# Nanobody design against a Flavobacterium thioredoxin family protein

The target, a Flavobacterium thioredoxin family protein: MKKWAILCFLLVSPIIQAQTWNKDLHEAEKLAASEGKLVLLLFSVPDECDRCLQLEKNVFGSPEFLAYAKDKFILAKPDFSAAASFETKADNLLIVEKYNKDGFFPLVVILDKSRVLGAVGIYNGETPGQYVQSLKSIAGK

The starting nanobody (VHH): QVQLQESGGGLVQAGGSLRLSCAASGSIASSAFVTWYRQAPGKQREWVATMIGSSYEVYASSVEGRFTLSRDNAKNTVYLQMNSLKPEDTAVYYCNLRQGGREYWGQGTQVTVSS

Folding the sequences together gives this model.
């Protein structure tokens, strides 16, 4: 009676975790410091800005971005909605004055302990791979 | 490229109202940052209110409930409606527009509130 040895390769699929966008930049900076990561700060008003909406859908929802970002960044997106509290709205204006003084939407700013490493400006329909390459040029491979 | 011209300032009694206008010489982007500042003599410039897009509005606590931002993009004009004016609202009011990586300032309009 010959028994066939079935070689089971355990395929460990990576678990793609849901992307968490922190509304509070200060908390995102604390978390980044504790995890040895950078902060990706996103200025976006997707309800008022088609380029913002397209960037969020096409790039930040992509497997390419998620795979690169998971070990590099804590993600921060200040809440520019009308429903934000007064305190949140006031704090967001201070963040704009510090990191987006020229009023770009969308804008992505890469931070290392509050120091600006670089920024990616207006979204022009770059593919996820092209966009991630721009992020790598600022934040490293 | 964009020039801003403010109007609507003047002398008004306490409790009165004024509407300031800020006319732009070109298009105001839908996602533009529109801000009003004011400066009283001998004081630092003070933030009054900011509008981002059409619905994100933030006011300084000293003016909240009395002042209202609005915009008319068809006329390339931004407004500051000022109600229940107080003598401490006396200042030169400046319109500021930030869009497309540029910052634009108006020349200012004087508001004087008498008691």
């Amino acid at each position: 009676m010959k028994k066939w040895a079935i070689l089971c390769f355990l395929l460990v699929s990576p678990i793609i975790q849901a992307q968490t966008w922190n509304k509070d930049l200060h908390e995102a900076e604390k978390l980044a410091a504790s995890e040895g990561k950078l902060v990706l700060l996103l200025f976006s008003v997707p309800d008022e800005c088609d380029r913002c909406l397209q960037l969020e859908k096409n790039v930040f929802g992509s497997p390419e971005f998620l795979a690169y970002a998971k070990d590099k960044f804590i993600l921060a997106k200040p809440d520019f909605s009308a429903a934000a509290s007064f305190e949140t709205k006031a704090d967001n204006l201070l963040i704009v004055e510090k990191y987006n003084k020229d009023g770009f939407f969308p804008l992505v700013v890469i931070l290392d302990k509050s120091r600006v490493l670089g920024a990616v400006g207006i979204y022009n329909g770059e593919t996820p791979g092209q966009y991630v390459q721009s992020l790598k040029s600022i934040a490293g491979k | 490229q964009v020039q801003l011209q403010e109007s609507g300032g003047g002398l008004v009694q306490a409790g009165g109202s004024l509407r300031l206008s800020c006319a732009a010489s070109g298009s105001i982007a839908s996602s533009a940052f529109v801000t009003w500042y004011r400066q009283a003599p001998g004081k630092q410039r003070e933030w009054v209110a900011t509008m981002i897009g059409s619905s994100y509005e933030v006011y300084a606590s000293s003016v909240e409930g009395r002042f209202t931002l609005s915009r008319d993009n068809a006329k390339n004009t931004v407004y500051l409606q000022m109600n229940s004016l107080k003598p401490e609202d006396t200042a030169v009011y400046y319109c500021n527009l930030r869009q497309g990586g540029r910052e634009y300032w108006g020349q200012g309009t004087q508001v004087t509130v008498s008691s």

Residues are numbered sequentially along each chain, not by an antibody scheme. The site spans the target's helical residues Lys89, Asn92, Leu93, Val96 and Glu97, and loops carrying Glu48, Phe80 and Lys101 through Phe105. All three of the nanobody's binding loops (CDRs) reach it, as does its framework residue Trp47.

The structures and binding effects described here come from computation rather than measurement. Each round mutates the template, meaning the best design so far, and is judged against it.

Round 1. Serine goes in place of Gly101 in CDR3, whose backbone hydrogen-bonds to that of target Asp102. The predicted effect is negative, and the template stays. The variant has no reliable docking position. This spot may need glycine's backbone freedom, or lack room for a side chain.

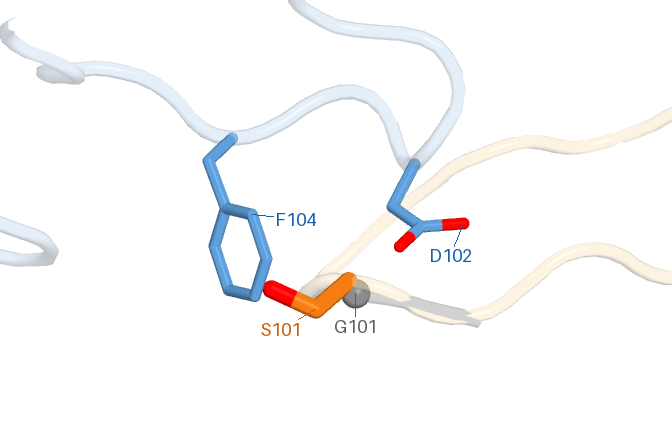
Serine in place of Gly101, laid onto the template's pose near target Asp102 and Phe104, with the old residue gray, the new orange and the target's residues blue. Each close-up shows one of several predicted models, with close polar atoms joined by dashes; the text goes by what most predictions agree on, which may be fewer bonds.

Round 2. CDR2 receives valine in place of Ile52, which rests against target Phe80. The predicted effect is neutral, so isoleucine stays. Valine, one carbon shorter, loses Phe80 and only grazes target Phe105, suggesting that this contact is not decisive here.

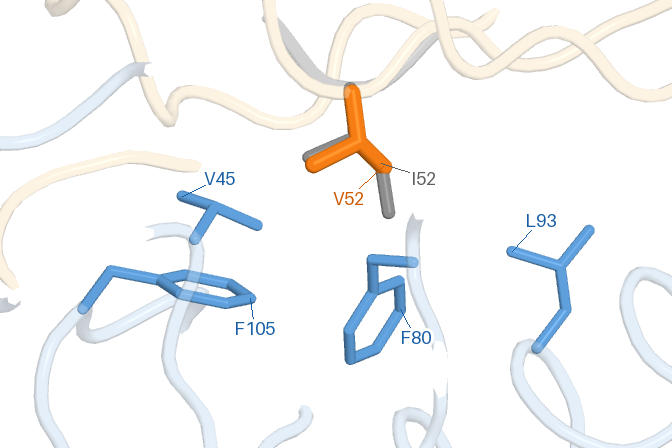
Valine in place of Ile52, with target Val45, Phe80, Leu93 and Phe105.

Round 3. The mutation is aspartate in place of Glu57, a CDR2 residue whose backbone hydrogen-bonds to target Lys89. Predicted binding is essentially unchanged, and the mutation is dropped. Aspartate keeps that bond and adds a salt bridge to Lys89, while binder Ser55 gains a hydrogen bond to target Glu48. Such polar contacts may barely repay the cost of shedding water.

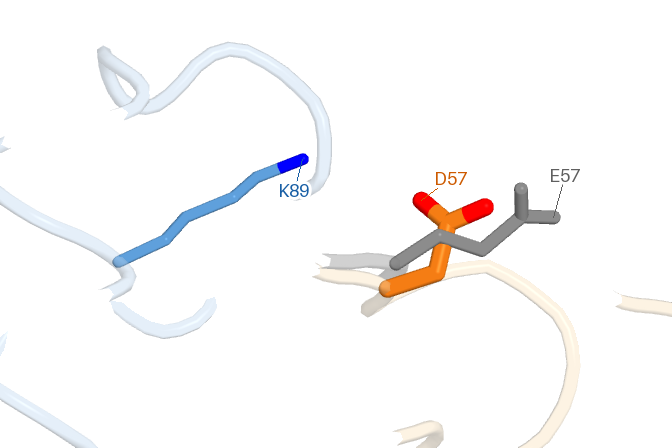
Aspartate in place of Glu57, with target Lys89.

Round 4. Tyrosine is tried in place of Gly101, the backbone partner of target Asp102. This has a negative predicted effect, and glycine remains. No dependable pose emerges. Since small serine also fares poorly, losing glycine may matter more than the choice of replacement.

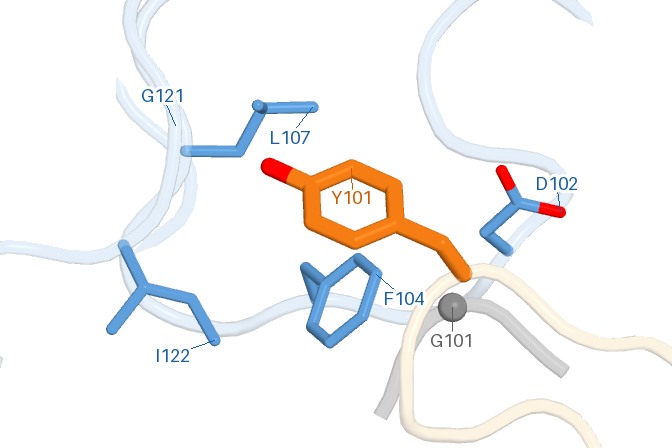
Tyrosine in place of Gly101, with target Asp102, Phe104, Leu107, Gly121 and Ile122.

Round 5. Methionine goes in place of Tyr56 in CDR2. The tyrosine lies against target Phe80, Ser81 and Lys89, and hydrogen-bonds to Asn92 and the Lys89 backbone. The predicted effect is negative, leaving the template as it is. The complex cannot be modelled with confidence; a flexible chain probably substitutes poorly for a flat ring here.

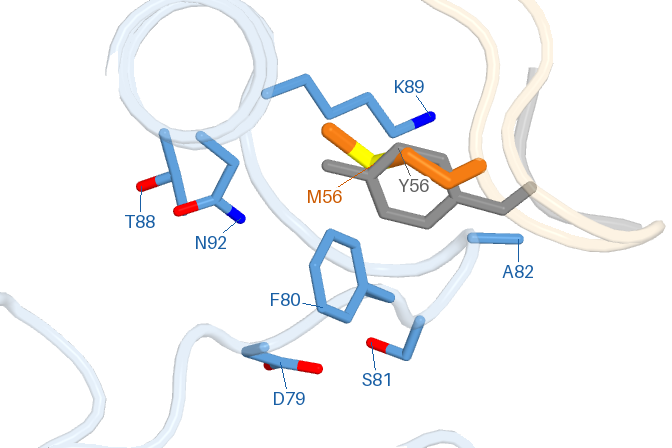
Methionine in place of Tyr56, with target residues including Phe80, Ser81, Lys89 and Asn92.

Round 6. CDR3 takes glutamine in place of Arg98, which forms a salt bridge with target Glu97 and a hydrogen bond to the target's Lys101 backbone. Arginine is kept, as the predicted effect is negative. The variant's placement is uncertain. Shorter and uncharged, glutamine cannot form the salt bridge and may not reach both partners.

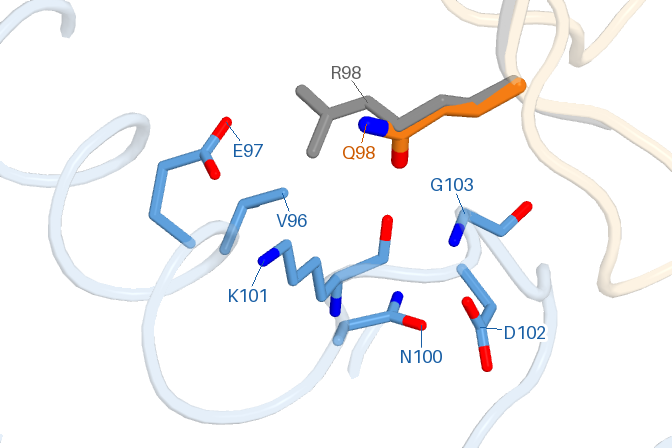
Glutamine in place of Arg98, laid onto the template's pose near target Glu97 and Lys101.

Round 7. Threonine is put in place of Ser55, a CDR2 residue that just brushes target Glu48 and Ala82. The prediction shows no real change, and serine stays. Threonine makes the same faint contacts, so its extra methyl group apparently finds little to do.

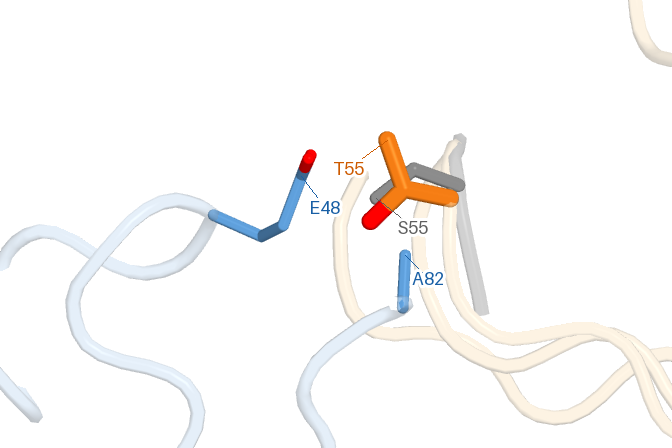
Threonine in place of Ser55, with target Glu48 and Ala82.

Round 8. This round has methionine in place of Thr50, which sits against target Leu93 at the base of CDR2. The predicted effect is negative, and the template holds. No convincing pose is found. Although methionine suits leucine chemically, it may be too long for the space.

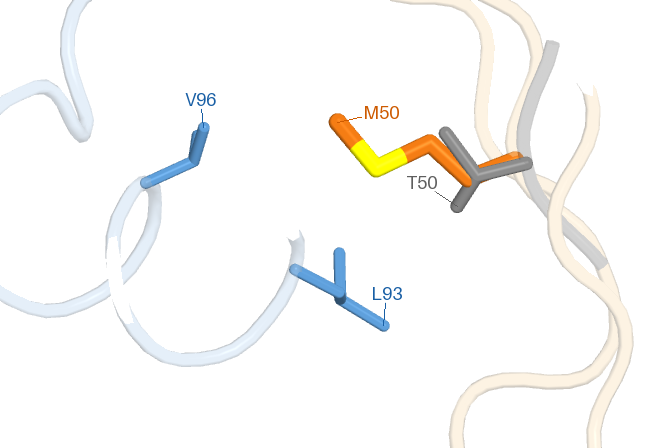
Methionine in place of Thr50, with target Leu93 and Val96.

Round 9. Two mutations come together: valine in place of Ser55, which skims target Glu48 and Ala82, and proline in place of Tyr56, which meets target Phe80, Ser81, Lys89 and Asn92. Their joint predicted effect is negative, and neither is kept. The binding position is unresolved. Proline removes the aromatic ring and constrains the backbone, making it the likelier cause, though neither mutation is tested alone.

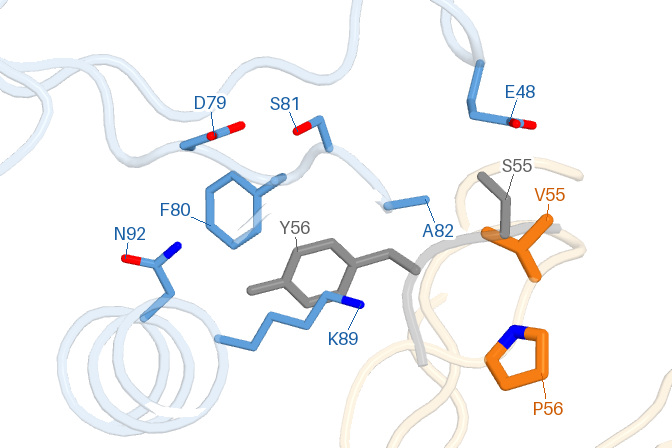
Valine in place of Ser55 and proline in place of Tyr56, laid onto the template's pose near target Glu48, Phe80, Ala82 and Lys89.

Round 10. Phenylalanine goes both in place of Ser31, which touches target Phe105 from CDR1, and in place of Tyr56, with its packing around target Phe80 and hydrogen bonds to Lys89 and Asn92. The predicted effect is positive, and this variant becomes the template. Phe31 contacts target Cys49 and Phe105. Phe56 gives up the hydrogen bonds and lies against target Phe80, Lys89 and Leu93. Added nonpolar contact plausibly helps, but the credit cannot be divided.

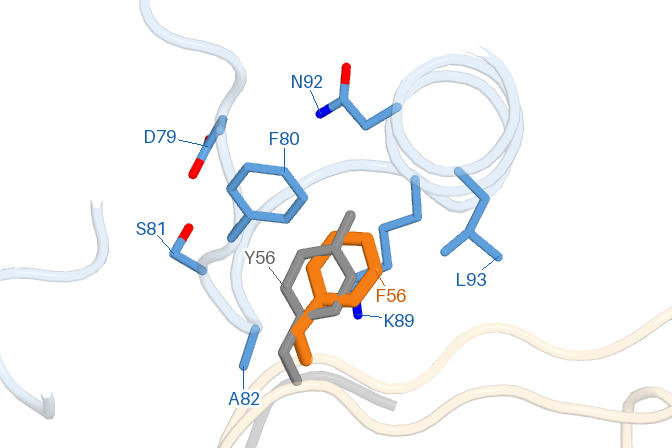
Phenylalanine in place of Tyr56, with target residues including Phe80, Lys89, Asn92 and Leu93.

Round 11. The new template receives tyrosine in place of Gly101, which now only lightly touches target Asp102 and Phe104. The predicted effect is strongly negative, so glycine stays. Again there is no trustworthy pose. With so little direct contact at stake, loop shape or crowding seems the likely explanation.

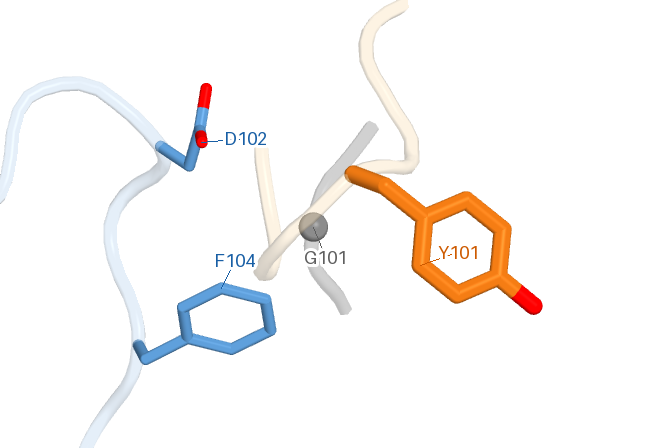
Tyrosine in place of Gly101, with target Asp102 and Phe104.

Round 12. CDR1 takes isoleucine in place of Phe33, whose ring meets target Val96, Gly103 and Phe105. A large positive effect is predicted, and the variant is the new template. Ile33 keeps Gly103 and Phe105 but loses Val96. The contacts alone do not explain the gain; a smaller hydrophobic side chain may let the surfaces settle together more easily.

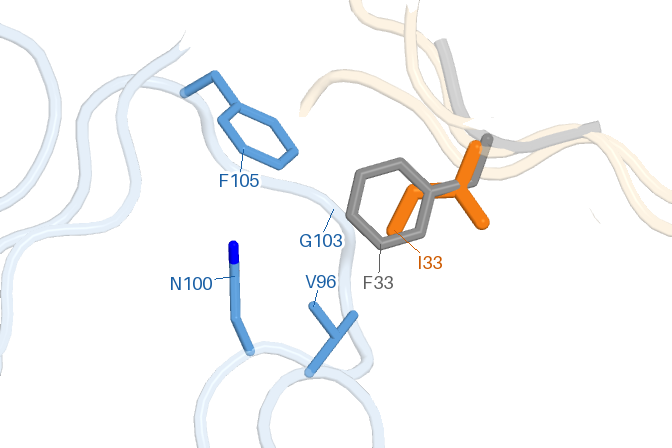
Isoleucine in place of Phe33, with target Val96, Asn100, Gly103 and Phe105.

Round 13. Tryptophan is tried in place of Phe56, now nestled among target Phe80, Lys89, Asn92 and Leu93. The predicted effect is sharply negative, and phenylalanine remains. Tryptophan keeps all those neighbors and adds a hydrogen bond to the target's Asp79 backbone, so lost contacts are not the explanation. Its double ring may strain a space suited to a single one.

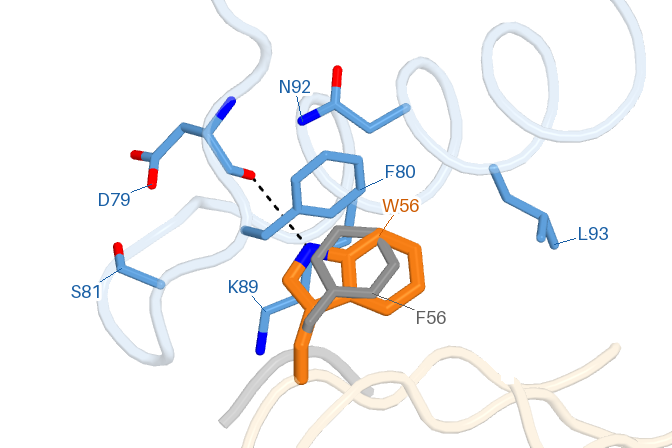
Tryptophan in place of Phe56, with target residues including Asp79, Phe80, Lys89, Asn92 and Leu93.

Round 14. Leucine goes in place of Thr50, the neighbor of target Leu93. The template is retained after a large negative predicted effect. Leu50 still touches Leu93, but binder Val58 no longer does. Together with the methionine result, this suggests that extra bulk here disturbs the fit around the helix.

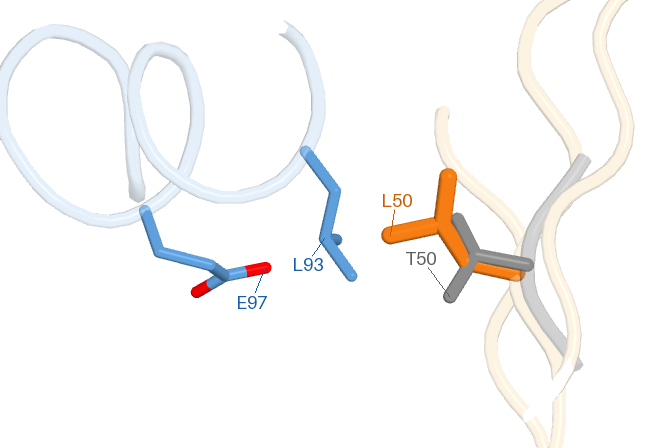
Leucine in place of Thr50, with target Leu93 and Glu97.

Round 15. The mutation is aspartate in place of Tyr59, a CDR2 residue in marginal contact with target Phe86. Its predicted effect is negligible, and it is not carried forward. Aspartate is just as distant a neighbor. Tolerance of so different a side chain suggests that the position is peripheral.

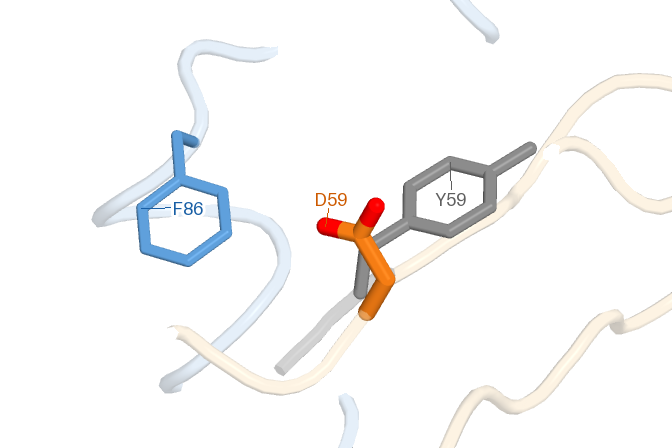
Aspartate in place of Tyr59, with target Phe86.

Round 16. Asparagine goes in place of Ser54, which hydrogen-bonds to target Glu48 through both backbone and side chain, and tyrosine in place of Phe56, which contacts target Phe80, Lys89, Asn92 and Leu93. Together they have a strongly negative predicted effect, and both are discarded. Asn54 scarcely reaches Glu48, while Tyr56 regains its original hydrogen bonds but leaves Leu93. Elsewhere, binder Ser30, Ile33 and Ser55 lose contacts with target Glu48, Phe105 and Ala82 respectively, while binder Phe31 and Glu64 gain them with Glu48 and Phe86. The lost Glu48 bonds may be responsible, but either mutation could contribute.

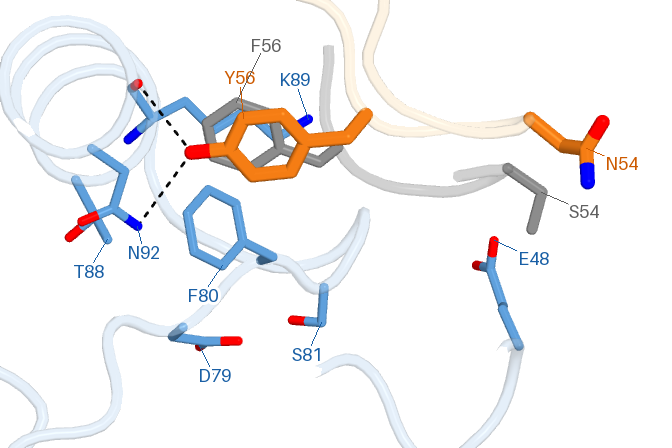
Asparagine in place of Ser54 and tyrosine in place of Phe56, with target residues including Glu48, Phe80, Lys89 and Asn92.

Round 17. CDR2 receives tyrosine in place of Gly53, which makes only glancing contact with target Glu48. The predicted effect is positive, and the variant takes over as template. Tyr53 lies against target Val45, Glu48, Cys49 and Phe105, and binder Ala32 now meets Phe105. Binder Phe31 loses Val45 and Cys49, and Ser30 loses its bond to the Glu48 backbone. The new ring appears to cover this patch well enough to outweigh those losses.

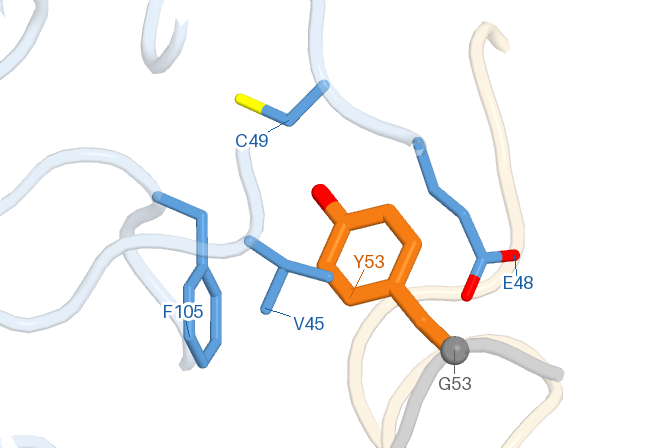
Tyrosine in place of Gly53, with target Val45, Glu48, Cys49 and Phe105.

The best design is the round 17 template: QVQLQESGGGLVQAGGSLRLSCAASGSIASFAIVTWYRQAPGKQREWVATMIYSSFEVYASSVEGRFTLSRDNAKNTVYLQMNSLKPEDTAVYYCNLRQGGREYWGQGTQVTVSS

It carries Phe31, Ile33, Tyr53 and Phe56. Its interface is confidently modelled, and its predicted binding is far better than that of the starting nanobody.

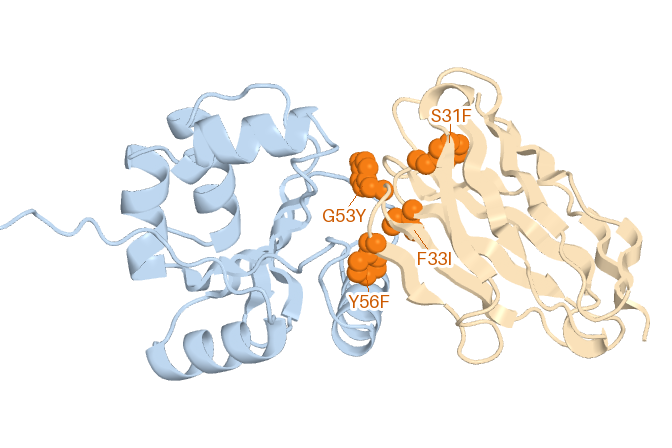
The final complex, with the target pale blue, the binder pale orange and side chains that differ from the start as orange spheres.

Against this target, the predictions favor closely fitted hydrophobic side chains. Around target Phe105, they prefer isoleucine to phenylalanine at binder position 33, and tyrosine to glycine at 53. Between target Phe80 and the helix, they favor a single aromatic ring at 56, with phenylalanine in the best design. Its benefit is never separated from that of Phe31, which ends with little direct contact. Target Leu93 is best met by compact Thr50, alongside Trp47 and Val58.

The favored polar anchors are binder Arg98 against target Glu97, Gly101 against the target's Asp102 backbone and, less certainly, Ser54 against target Glu48. Binder positions 52, 55, 57 and 59 tolerate some change without predicted gain. The predictions argue against a side chain at 101, extra bulk at 50, loss of arginine at 98, and methionine, tryptophan or probably proline at 56. An added hydrogen bond or salt bridge is not, by itself, a reason to expect tighter binding.